# Mutating a helical minibinder against ThsB

The target is a TIR-like domain protein, ThsB, from the bacterial Thoeris antiphage system.

Target sequence: MTRKAFFSFRHEPDYWRAINVRNCWTNNERTVAGFFEPTEWEGVKRQADSVIATWIDEQLRDTSVTVVLIGIDTAKSKWIEYEINASLARGNGVLGIYIHEIKNSKGITTARGANPLDALVPARSGSLAYPVYDWFKDDGYTNLNSWIEAAALVAGN

Starting design: MTRRERIRAAYEEIKQGFLRFAYEAFIRLLQLDAKIESGTASEAERREYEELLREYREARRNFVVILHDYNAFRRQ

Computed backbone of the complex, before any changes:
Amino acid sequence: MTRKAFFSFRHEPDYWRAINVRNCWTNNERTVAGFFEPTEWEGVKRQADSVIATWIDEQLRDTSVTVVLIGIDTAKSKWIEYEINASLARGNGVLGIYIHEIKNSKGITTARGANPLDALVPARSGSLAYPVYDWFKDDGYTNLNSWIEAAALVAGN
Amino acid sequence: MTRRERIRAAYEEIKQGFLRFAYEAFIRLLQLDAKIESGTASEAERREYEELLREYREARRNFVVILHDYNAFRRQ
Repeated sequence: MTRKAFFSFRHEPDYWRAINVRNCWTNNERTVAGFFEPTEWEGVKRQADSVIATWIDEQLRDTSVTVVLIGIDTAKSKWIEYEINASLARGNGVLGIYIHEIKNSKGITTARGANPLDALVPARSGSLAYPVYDWFKDDGYTNLNSWIEAAALVAGN
Repeated sequence: MTRRERIRAAYEEIKQGFLRFAYEAFIRLLQLDAKIESGTASEAERREYEELLREYREARRNFVVILHDYNAFRRQ
């Protein structure tokens, strides 16, 4: 079965971390969306907000799971909020992965940021909580595909 | 129309209403946020930002509950 996943993350601080996660998952039957090349990203971020939203909607097309990659400031991003809303409305499975301990291109890690998926549900948890994992503590190298497929299953994808 | 078809249609109507509101609210929130960050927002615009943000997040939370109920229904 072919699976296409949208990866939601802040490009400027977390692009290299996101690439490392992507490279652990992709193959001929596992494709990704939500990645812009660095020069492409510079052009996108200068666009009007409605143009940026259209680009995100286009990236979400044909995806069935959204993977939110959580760096230090991810929960503060309004564009991450937009991506989550659009993902939910299209019926994607949704999960989070803390990536703050993956080194960026300069070898830098950060403190753990807030989980943006916590804001989607009341403080009382139960069946409404979205899964969140830590890339290293939960062995993302081994488990990433099972995490994505579990989220897809819950969403009926 | 069957019961399942009626439930699906009702969900789809709710989803489309949320999407329209959420997009318009999000764009307006970005505009107001830019004014607040630059110090050019009026007091009325600051109140608009706070009220709209509250409405936007409440609408999203309400939609998430409905989405979870619908997903559970689909799996039956």

The starting design, a 76-residue helical minibinder, has no reliably predicted position on the target. All structures are modelled, and every effect on binding is a computational judgment of the interface, not a measurement. Each variant is built on and compared with the template, the best design so far.

## 1. Leu19 to Tyr, Arg60 to Thr

This pair gives a large predicted gain and becomes the template. The binder now adopts a defined pose. On helix 1, Tyr19 hydrogen-bonds to target Asp57, which a leucine side chain cannot do, and rests against target Ala89. On helix 2, Thr60 hydrogen-bonds to target Asn85. Either mutation could be responsible.

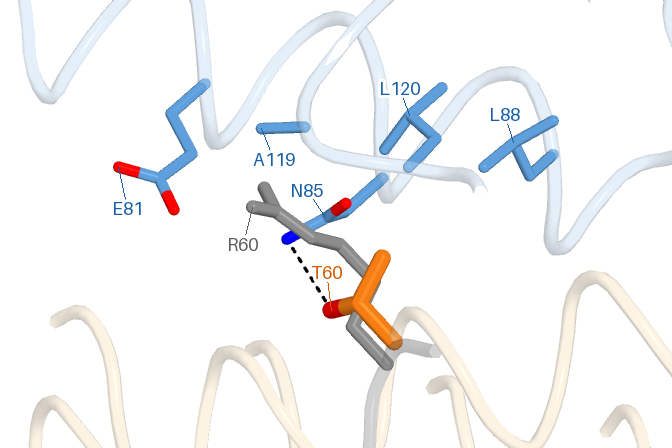
Arg60 to Thr near target Asn85, Leu88 and Leu120, with the old side chain gray, the new one orange and target residues blue. Each close-up shows one of several predicted models, with close polar atoms joined by dashes; the text goes by what most predictions agree on, which may be fewer bonds.

## 2. Phe26 to Val, Arg74 to Gln

The variant is a far poorer predicted binder and cannot be placed reliably. In the template, Phe26 lies against target Lys78, Trp79 and Tyr82, while Arg74 hydrogen-bonds to the backbone of target Ala155. The shorter replacements may not reach these partners.

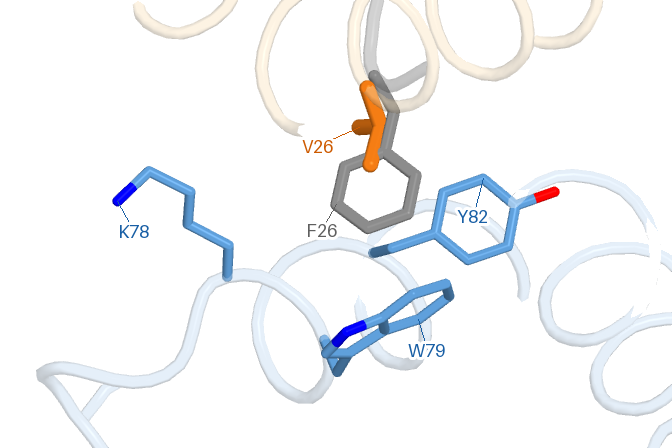
Phe26 to Val, overlaid on the template pose, beside target Lys78, Trp79 and Tyr82.

## 3. Tyr23 to His, Phe26 to Met

These helix 1 mutations are computed to be strongly unfavorable. His23 trades packing against target Ala53 and Tyr82 for hydrogen bonds to target Asp57 and Tyr82, and Met26 loses target Trp79. Target Lys78 also loses its salt bridge with binder Asp33 and sits near binder Arg57, so charge repulsion may contribute.

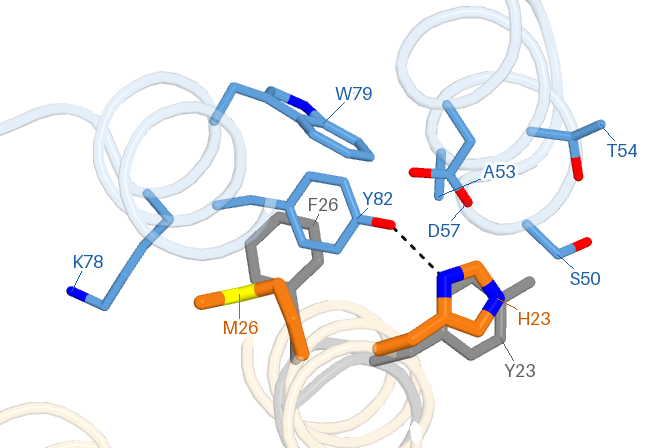
Tyr23 to His and Phe26 to Met among target Ala53, Asp57, Lys78 and Tyr82.

## 4. Lys15 to Arg, Thr60 to Gly

A large predicted gain makes this the new template. Arg15 keeps lysine's contact with target Ala89 and adds a hydrogen bond to its backbone. Gly60 gives up the bond to target Asn85, but removing the side chain may let the helices settle closer. Consistent with that, binder Tyr19, Ala22 and Tyr23 gain contacts with target Ala86, Tyr82 and Thr54, respectively, although binder Leu30 and Tyr56 lose some packing.

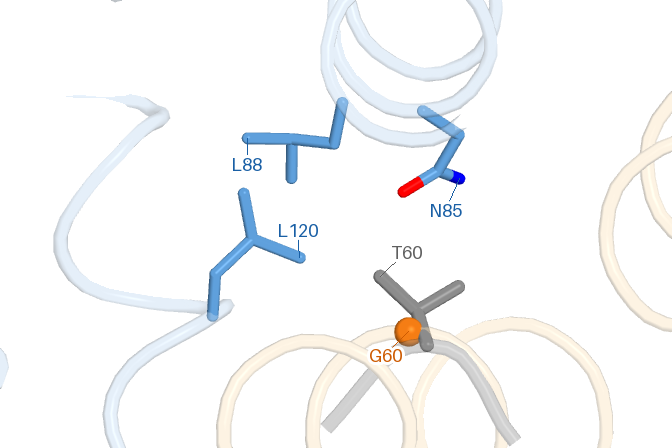
Thr60 to Gly opposite target Asn85, Leu88 and Leu120.

## 5. Ala22 to Ile, Phe26 to Met

The pair is expected to help and is carried forward. Where Ala22 meets only target Tyr82, the larger Ile22 also reaches Asn85 and Ala86. Met26 covers less surface than phenylalanine but retains target Lys78 and Tyr82, and binder Leu30 regains target Lys78 and Trp79. The added nonpolar packing plausibly outweighs the lost ring.

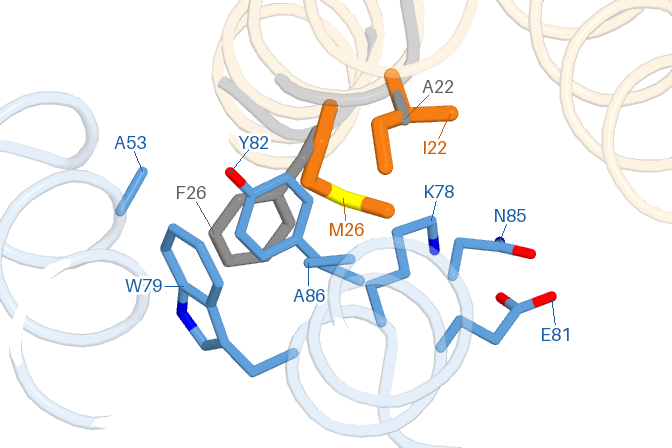
Ala22 to Ile and Phe26 to Met against target Lys78, Tyr82, Asn85 and Ala86.

## 6. Phe18 to Tyr, Ile22 to Ser

The result is a large predicted loss. Tyr18 preserves the ring's contacts with target Asn85 and Ala89 and adds a hydrogen bond to Asn85. Small, polar Ser22 only grazes target Tyr82 and Asn85 and leaves Ala86. The new bond may not repay the lost packing.

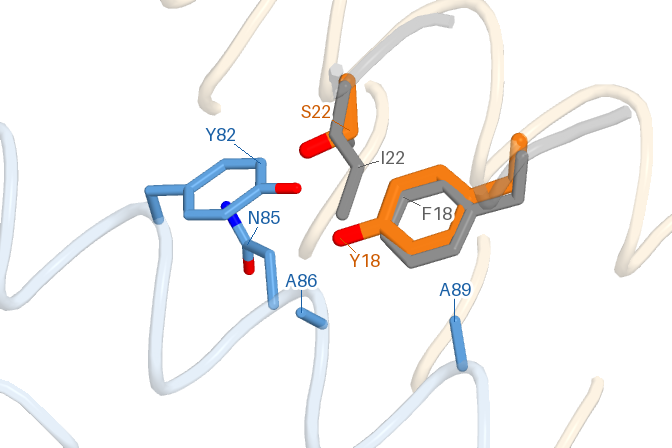
Phe18 to Tyr and Ile22 to Ser along target Tyr82, Asn85, Ala86 and Ala89.

## 7. Arg15 to Phe, Arg61 to Tyr

Replacing both arginines is expected to hurt badly, and the pose becomes uncertain. Phenylalanine cannot reproduce Arg15's hydrogen bond to the backbone of target Ala89. A rigid tyrosine may also fit against target Leu120 less easily than flexible Arg61.

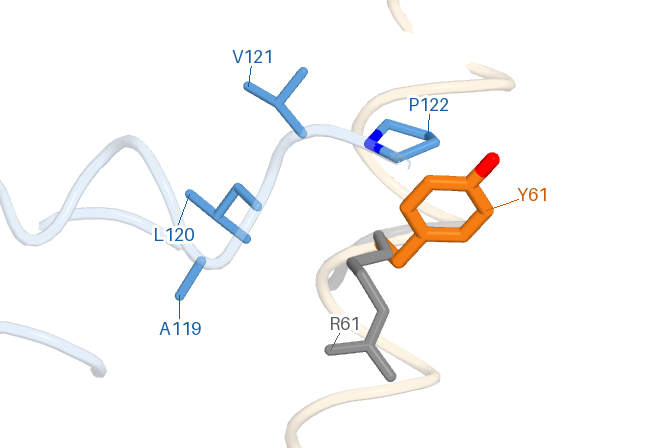
Arg61 to Tyr, overlaid on the template pose, near target Ala119, Leu120 and Pro122.

## 8. Tyr23 to Ser, His68 to Phe

This variant is a poorer predicted binder. Ser23 hydrogen-bonds to target Tyr82, but loses the ring's packing against target Ala53 and Tyr82 and the bond to the Ser50 backbone. On helix 2, Phe68 keeps target Leu128 and adds Tyr130, apparently without making up the difference.

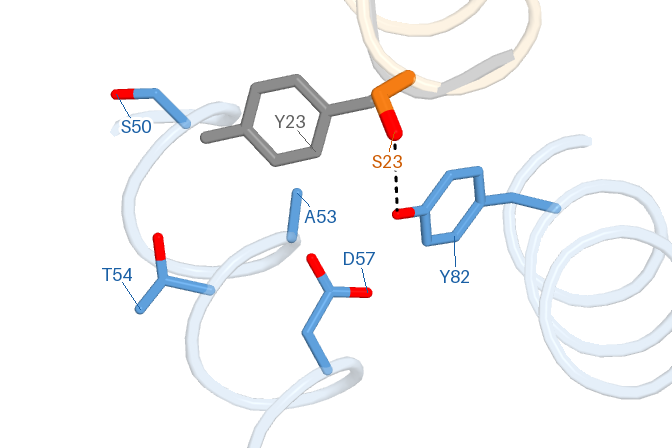
Tyr23 to Ser beside target Ser50, Ala53 and Tyr82.

## 9. Phe63 to Leu, His68 to Tyr

Together these helix 2 mutations are computed to be highly unfavorable. Leu63 still meets target Leu88 and Ala89, and Tyr68 still meets target Leu128, so local contacts do not explain the result. Elsewhere, binder Phe18 loses target Asn85 and binder Arg74 loses target Ala155.

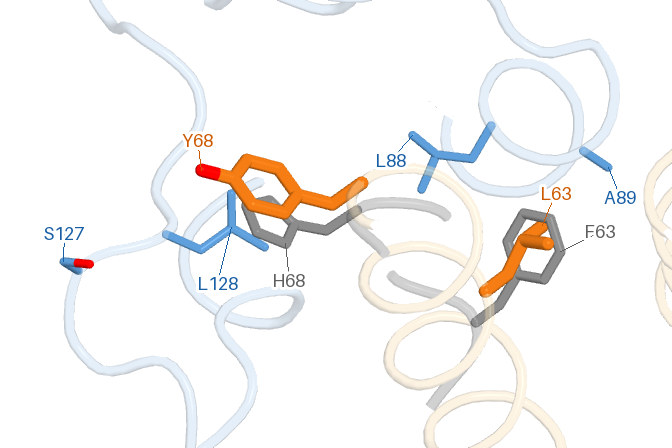
Phe63 to Leu and His68 to Tyr with target Leu88, Ala89 and Leu128.

## 10. Ile22 to Glu, Gly60 to Val

A large predicted loss follows. Glu22 brings a charge against target Tyr82 and Asn85 and loses Ala86. Val60 presses on target Asn85, which glycine scarcely reaches. Binder Phe18, Tyr19 and Arg61 all shed contacts, suggesting that the helices seat less closely.

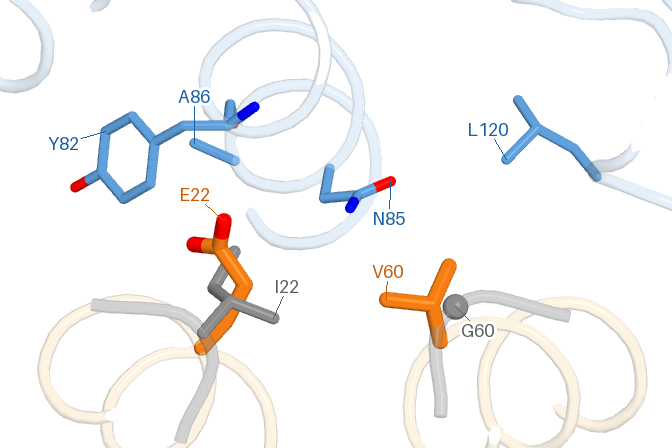
Ile22 to Glu and Gly60 to Val around target Tyr82, Asn85 and Ala86.

## 11. Phe18 to Leu, Leu67 to Gln

The variant is a much poorer predicted binder, with no dependable pose. In the template, Phe18 covers target Asn85 and Ala89, and Leu67 meets target Leu88. Shrinking one and making the other polar probably erodes the packing along this target helix.

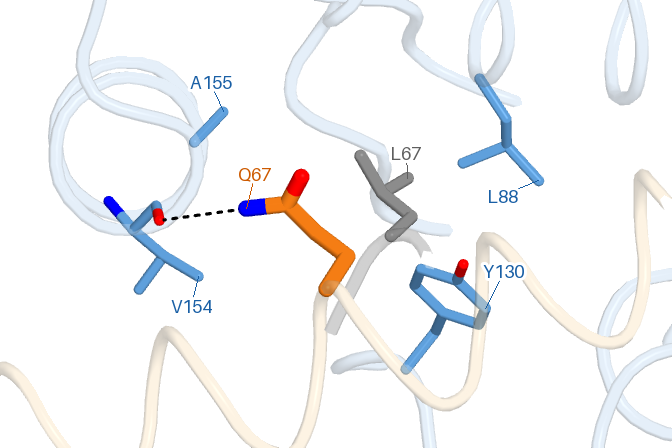
Leu67 to Gln near target Leu88, Tyr130, Val154 and Ala155.

## 12. Tyr49 to Trp, Phe63 to Lys

This combination is expected to hurt severely and leaves the placement unresolved. Tryptophan lacks the hydroxyl of binder Tyr49, a residue that hydrogen-bonds to target Lys78. Lys63 would put a charge against nonpolar target Leu88 and Ala89, a likely penalty.

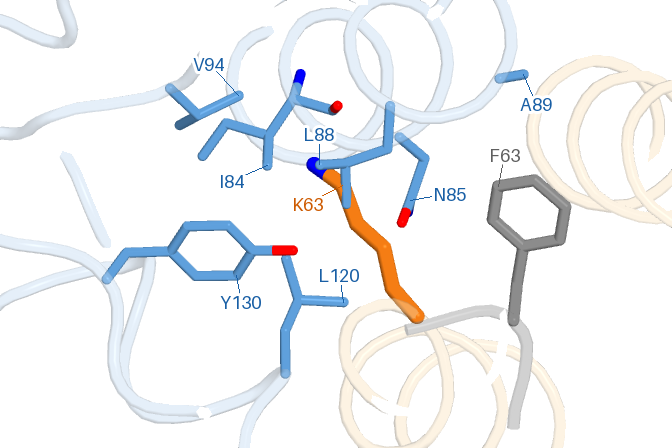
Phe63 to Lys, overlaid on the template pose, facing target Leu88, Ala89 and Leu120.

## 13. Tyr56 to Ile, Asn71 to Asp

The predicted loss is large, and no clear pose emerges. Isoleucine cannot replace Tyr56's hydrogen bond to target Asn85. Binder Asn71 only brushes target Val154, so its contacts say little about the effect of adding a charge there.

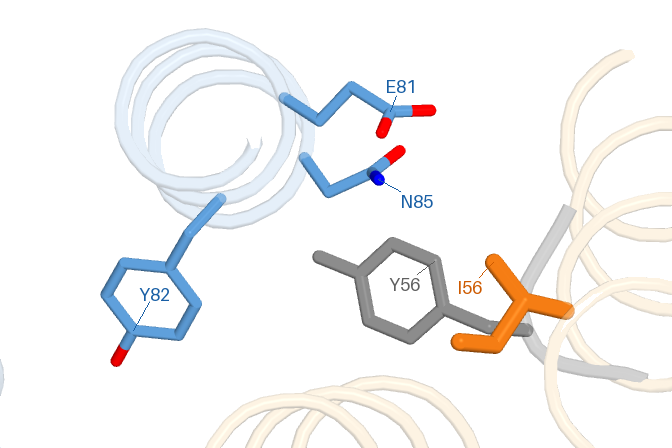
Tyr56 to Ile, overlaid on the template pose, by target Glu81, Tyr82 and Asn85.

## 14. Arg57 to Asn, Arg61 to Phe

These mutations are computed to be very unfavorable. Binder Arg57's salt bridge to target Glu81 disappears, as does Arg61's packing against target Leu120. Neither replacement finds a stable partner and the binder shifts, suggesting that one or both arginines help position helix 2.

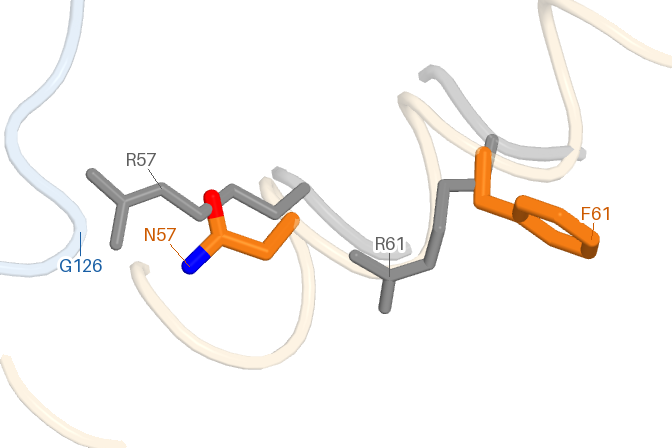
Arg57 to Asn and Arg61 to Phe, with the template overlaid on the new pose and target Gly126 shown.

## 15. Tyr19 to His, Tyr23 to His

Predicted binding is essentially unchanged, and the template stays. His19 keeps target Asp57 and Ala89 but loses Ala86 and Arg90. His23 rests against target Ala53 and hydrogen-bonds to Tyr82. Smaller polar rings seem adequate here, so the loss with His23 in variant 3 may depend on its surroundings.

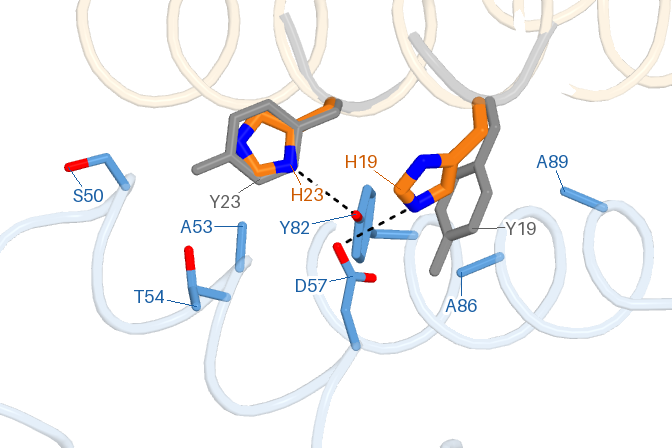
Tyr19 to His and Tyr23 to His near target Ala53, Asp57, Tyr82 and Ala89.

## 16. Tyr56 to His, Gly60 to Trp

This is a far poorer predicted binder, without a settled pose. Tryptophan probably crowds target Asn85 and Leu120, where glycine leaves room. The shorter His56 may also miss the hydrogen bond that Tyr56 makes to target Asn85.

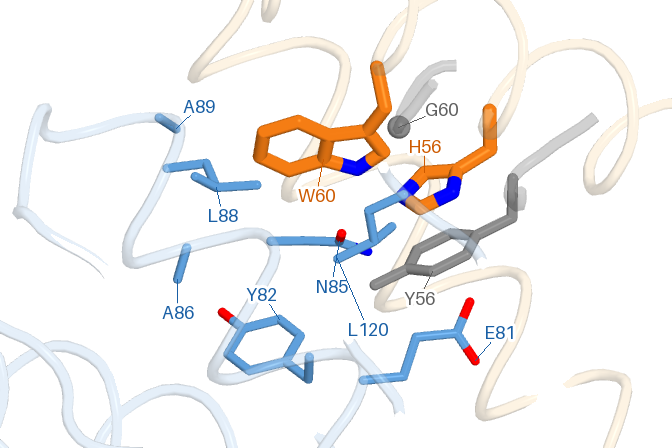
Tyr56 to His and Gly60 to Trp among target Glu81, Asn85, Leu88 and Leu120.

## 17. Arg57 to Tyr, Arg74 to Val

The pair brings a large predicted loss and moves the binder. Tyr57 touches target Glu81 but cannot form arginine's salt bridge. Val74 loses the backbone hydrogen bond to target Ala155 and makes no lasting contact. Both changes plausibly loosen helix 2.

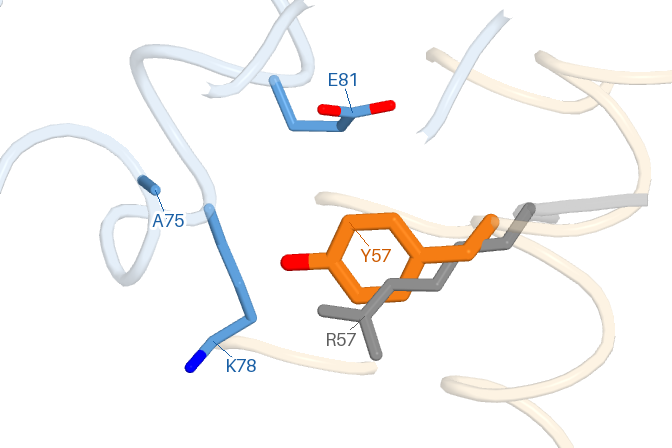
Arg57 to Tyr beside target Ala75, Lys78 and Glu81.

## 18. Ile22 to Ser, Tyr23 to Arg

The computed effect is about neutral, so the template is retained. Ser22 exchanges packing for a hydrogen bond to target Asn85. Arg23 keeps target Ser50 and Tyr82, adding a hydrogen bond to target Thr54 and a salt bridge to target Asp57. These polar contacts may offset the packing lost at binder positions 19 and 22, a compensation that Ser22 lacks in variant 6.

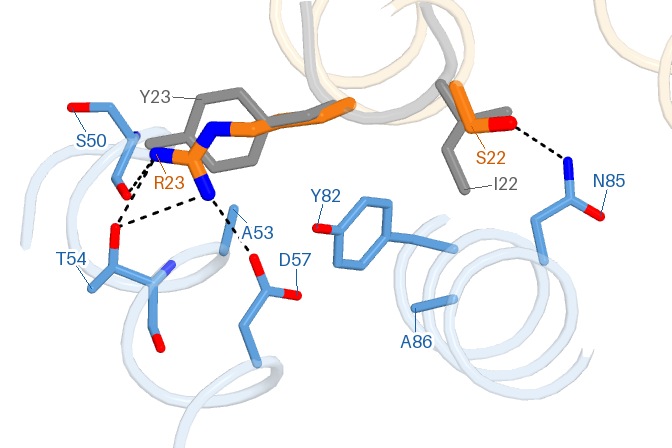
Ile22 to Ser and Tyr23 to Arg with target Thr54, Asp57, Tyr82 and Asn85.

## 19. Arg57 to Leu, Arg75 to Leu

The leucines are expected to hurt greatly, and the binder's position becomes unclear. Their nonpolar side chains can supply neither Arg57's salt bridge to target Glu81 nor Arg75's hydrogen bond to the backbone of target Val154, which may explain the loss.

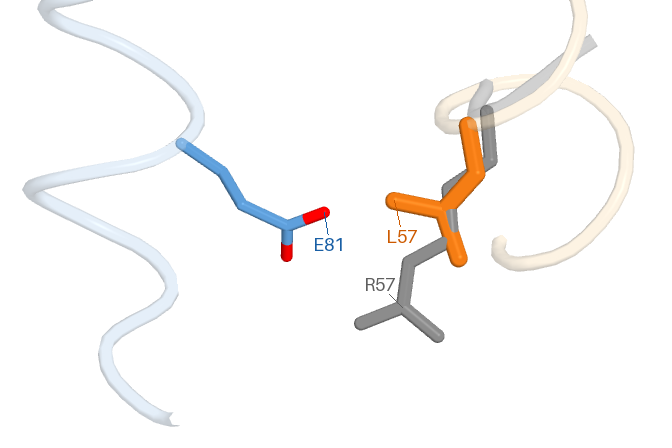
Arg57 to Leu, overlaid on the template pose, opposite target Glu81.

## The best design

Variant 5 is the best overall and a far better predicted binder than the start, with a confidently modelled interface. It carries Lys15 to Arg, Leu19 to Tyr, Ala22 to Ile, Phe26 to Met and Arg60 to Gly.

Final sequence: MTRRERIRAAYEEIRQGFYRFIYEAMIRLLQLDAKIESGTASEAERREYEELLREYREAGRNFVVILHDYNAFRRQ

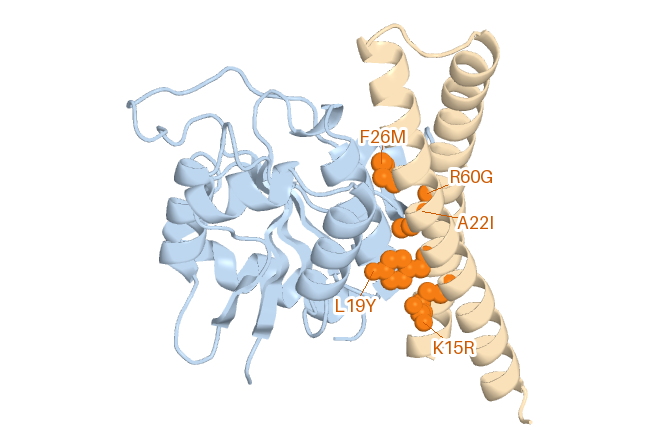
The final complex, with the target pale blue, the binder pale orange and side chains that differ from the start as orange spheres.

## What this target wants from a binder

Because the mutations come in pairs, preferences at individual positions are inferences.

On binder helix 1, the predictions favor packing along the target helix from Lys78 to Ala89, supplied by Phe18, Ile22, Met26 and Leu30. They also favor Arg15 bonding to the backbone of target Ala89, and a hydrogen-bonding ring at position 19 facing target Asp57. Position 23 suits a sizeable side chain with a polar group: tyrosine, or histidine or arginine in some combinations.

On binder helix 2, they favor glycine at position 60, with hydrophobic Phe63 and Leu67 against target Leu88. Polar links flank this patch: binder Tyr56 to target Asn85, binder Arg57 to target Glu81, and binder Arg74 and Arg75 to the target backbone at Ala155 and Val154.

The predictions disfavor bulk at binder position 60, glutamate at 22, charged or polar residues at 63 and 67, and uncharged replacements for the interface arginines. Shrinking positions 22, 23 or 26 also appears costly unless new contacts compensate.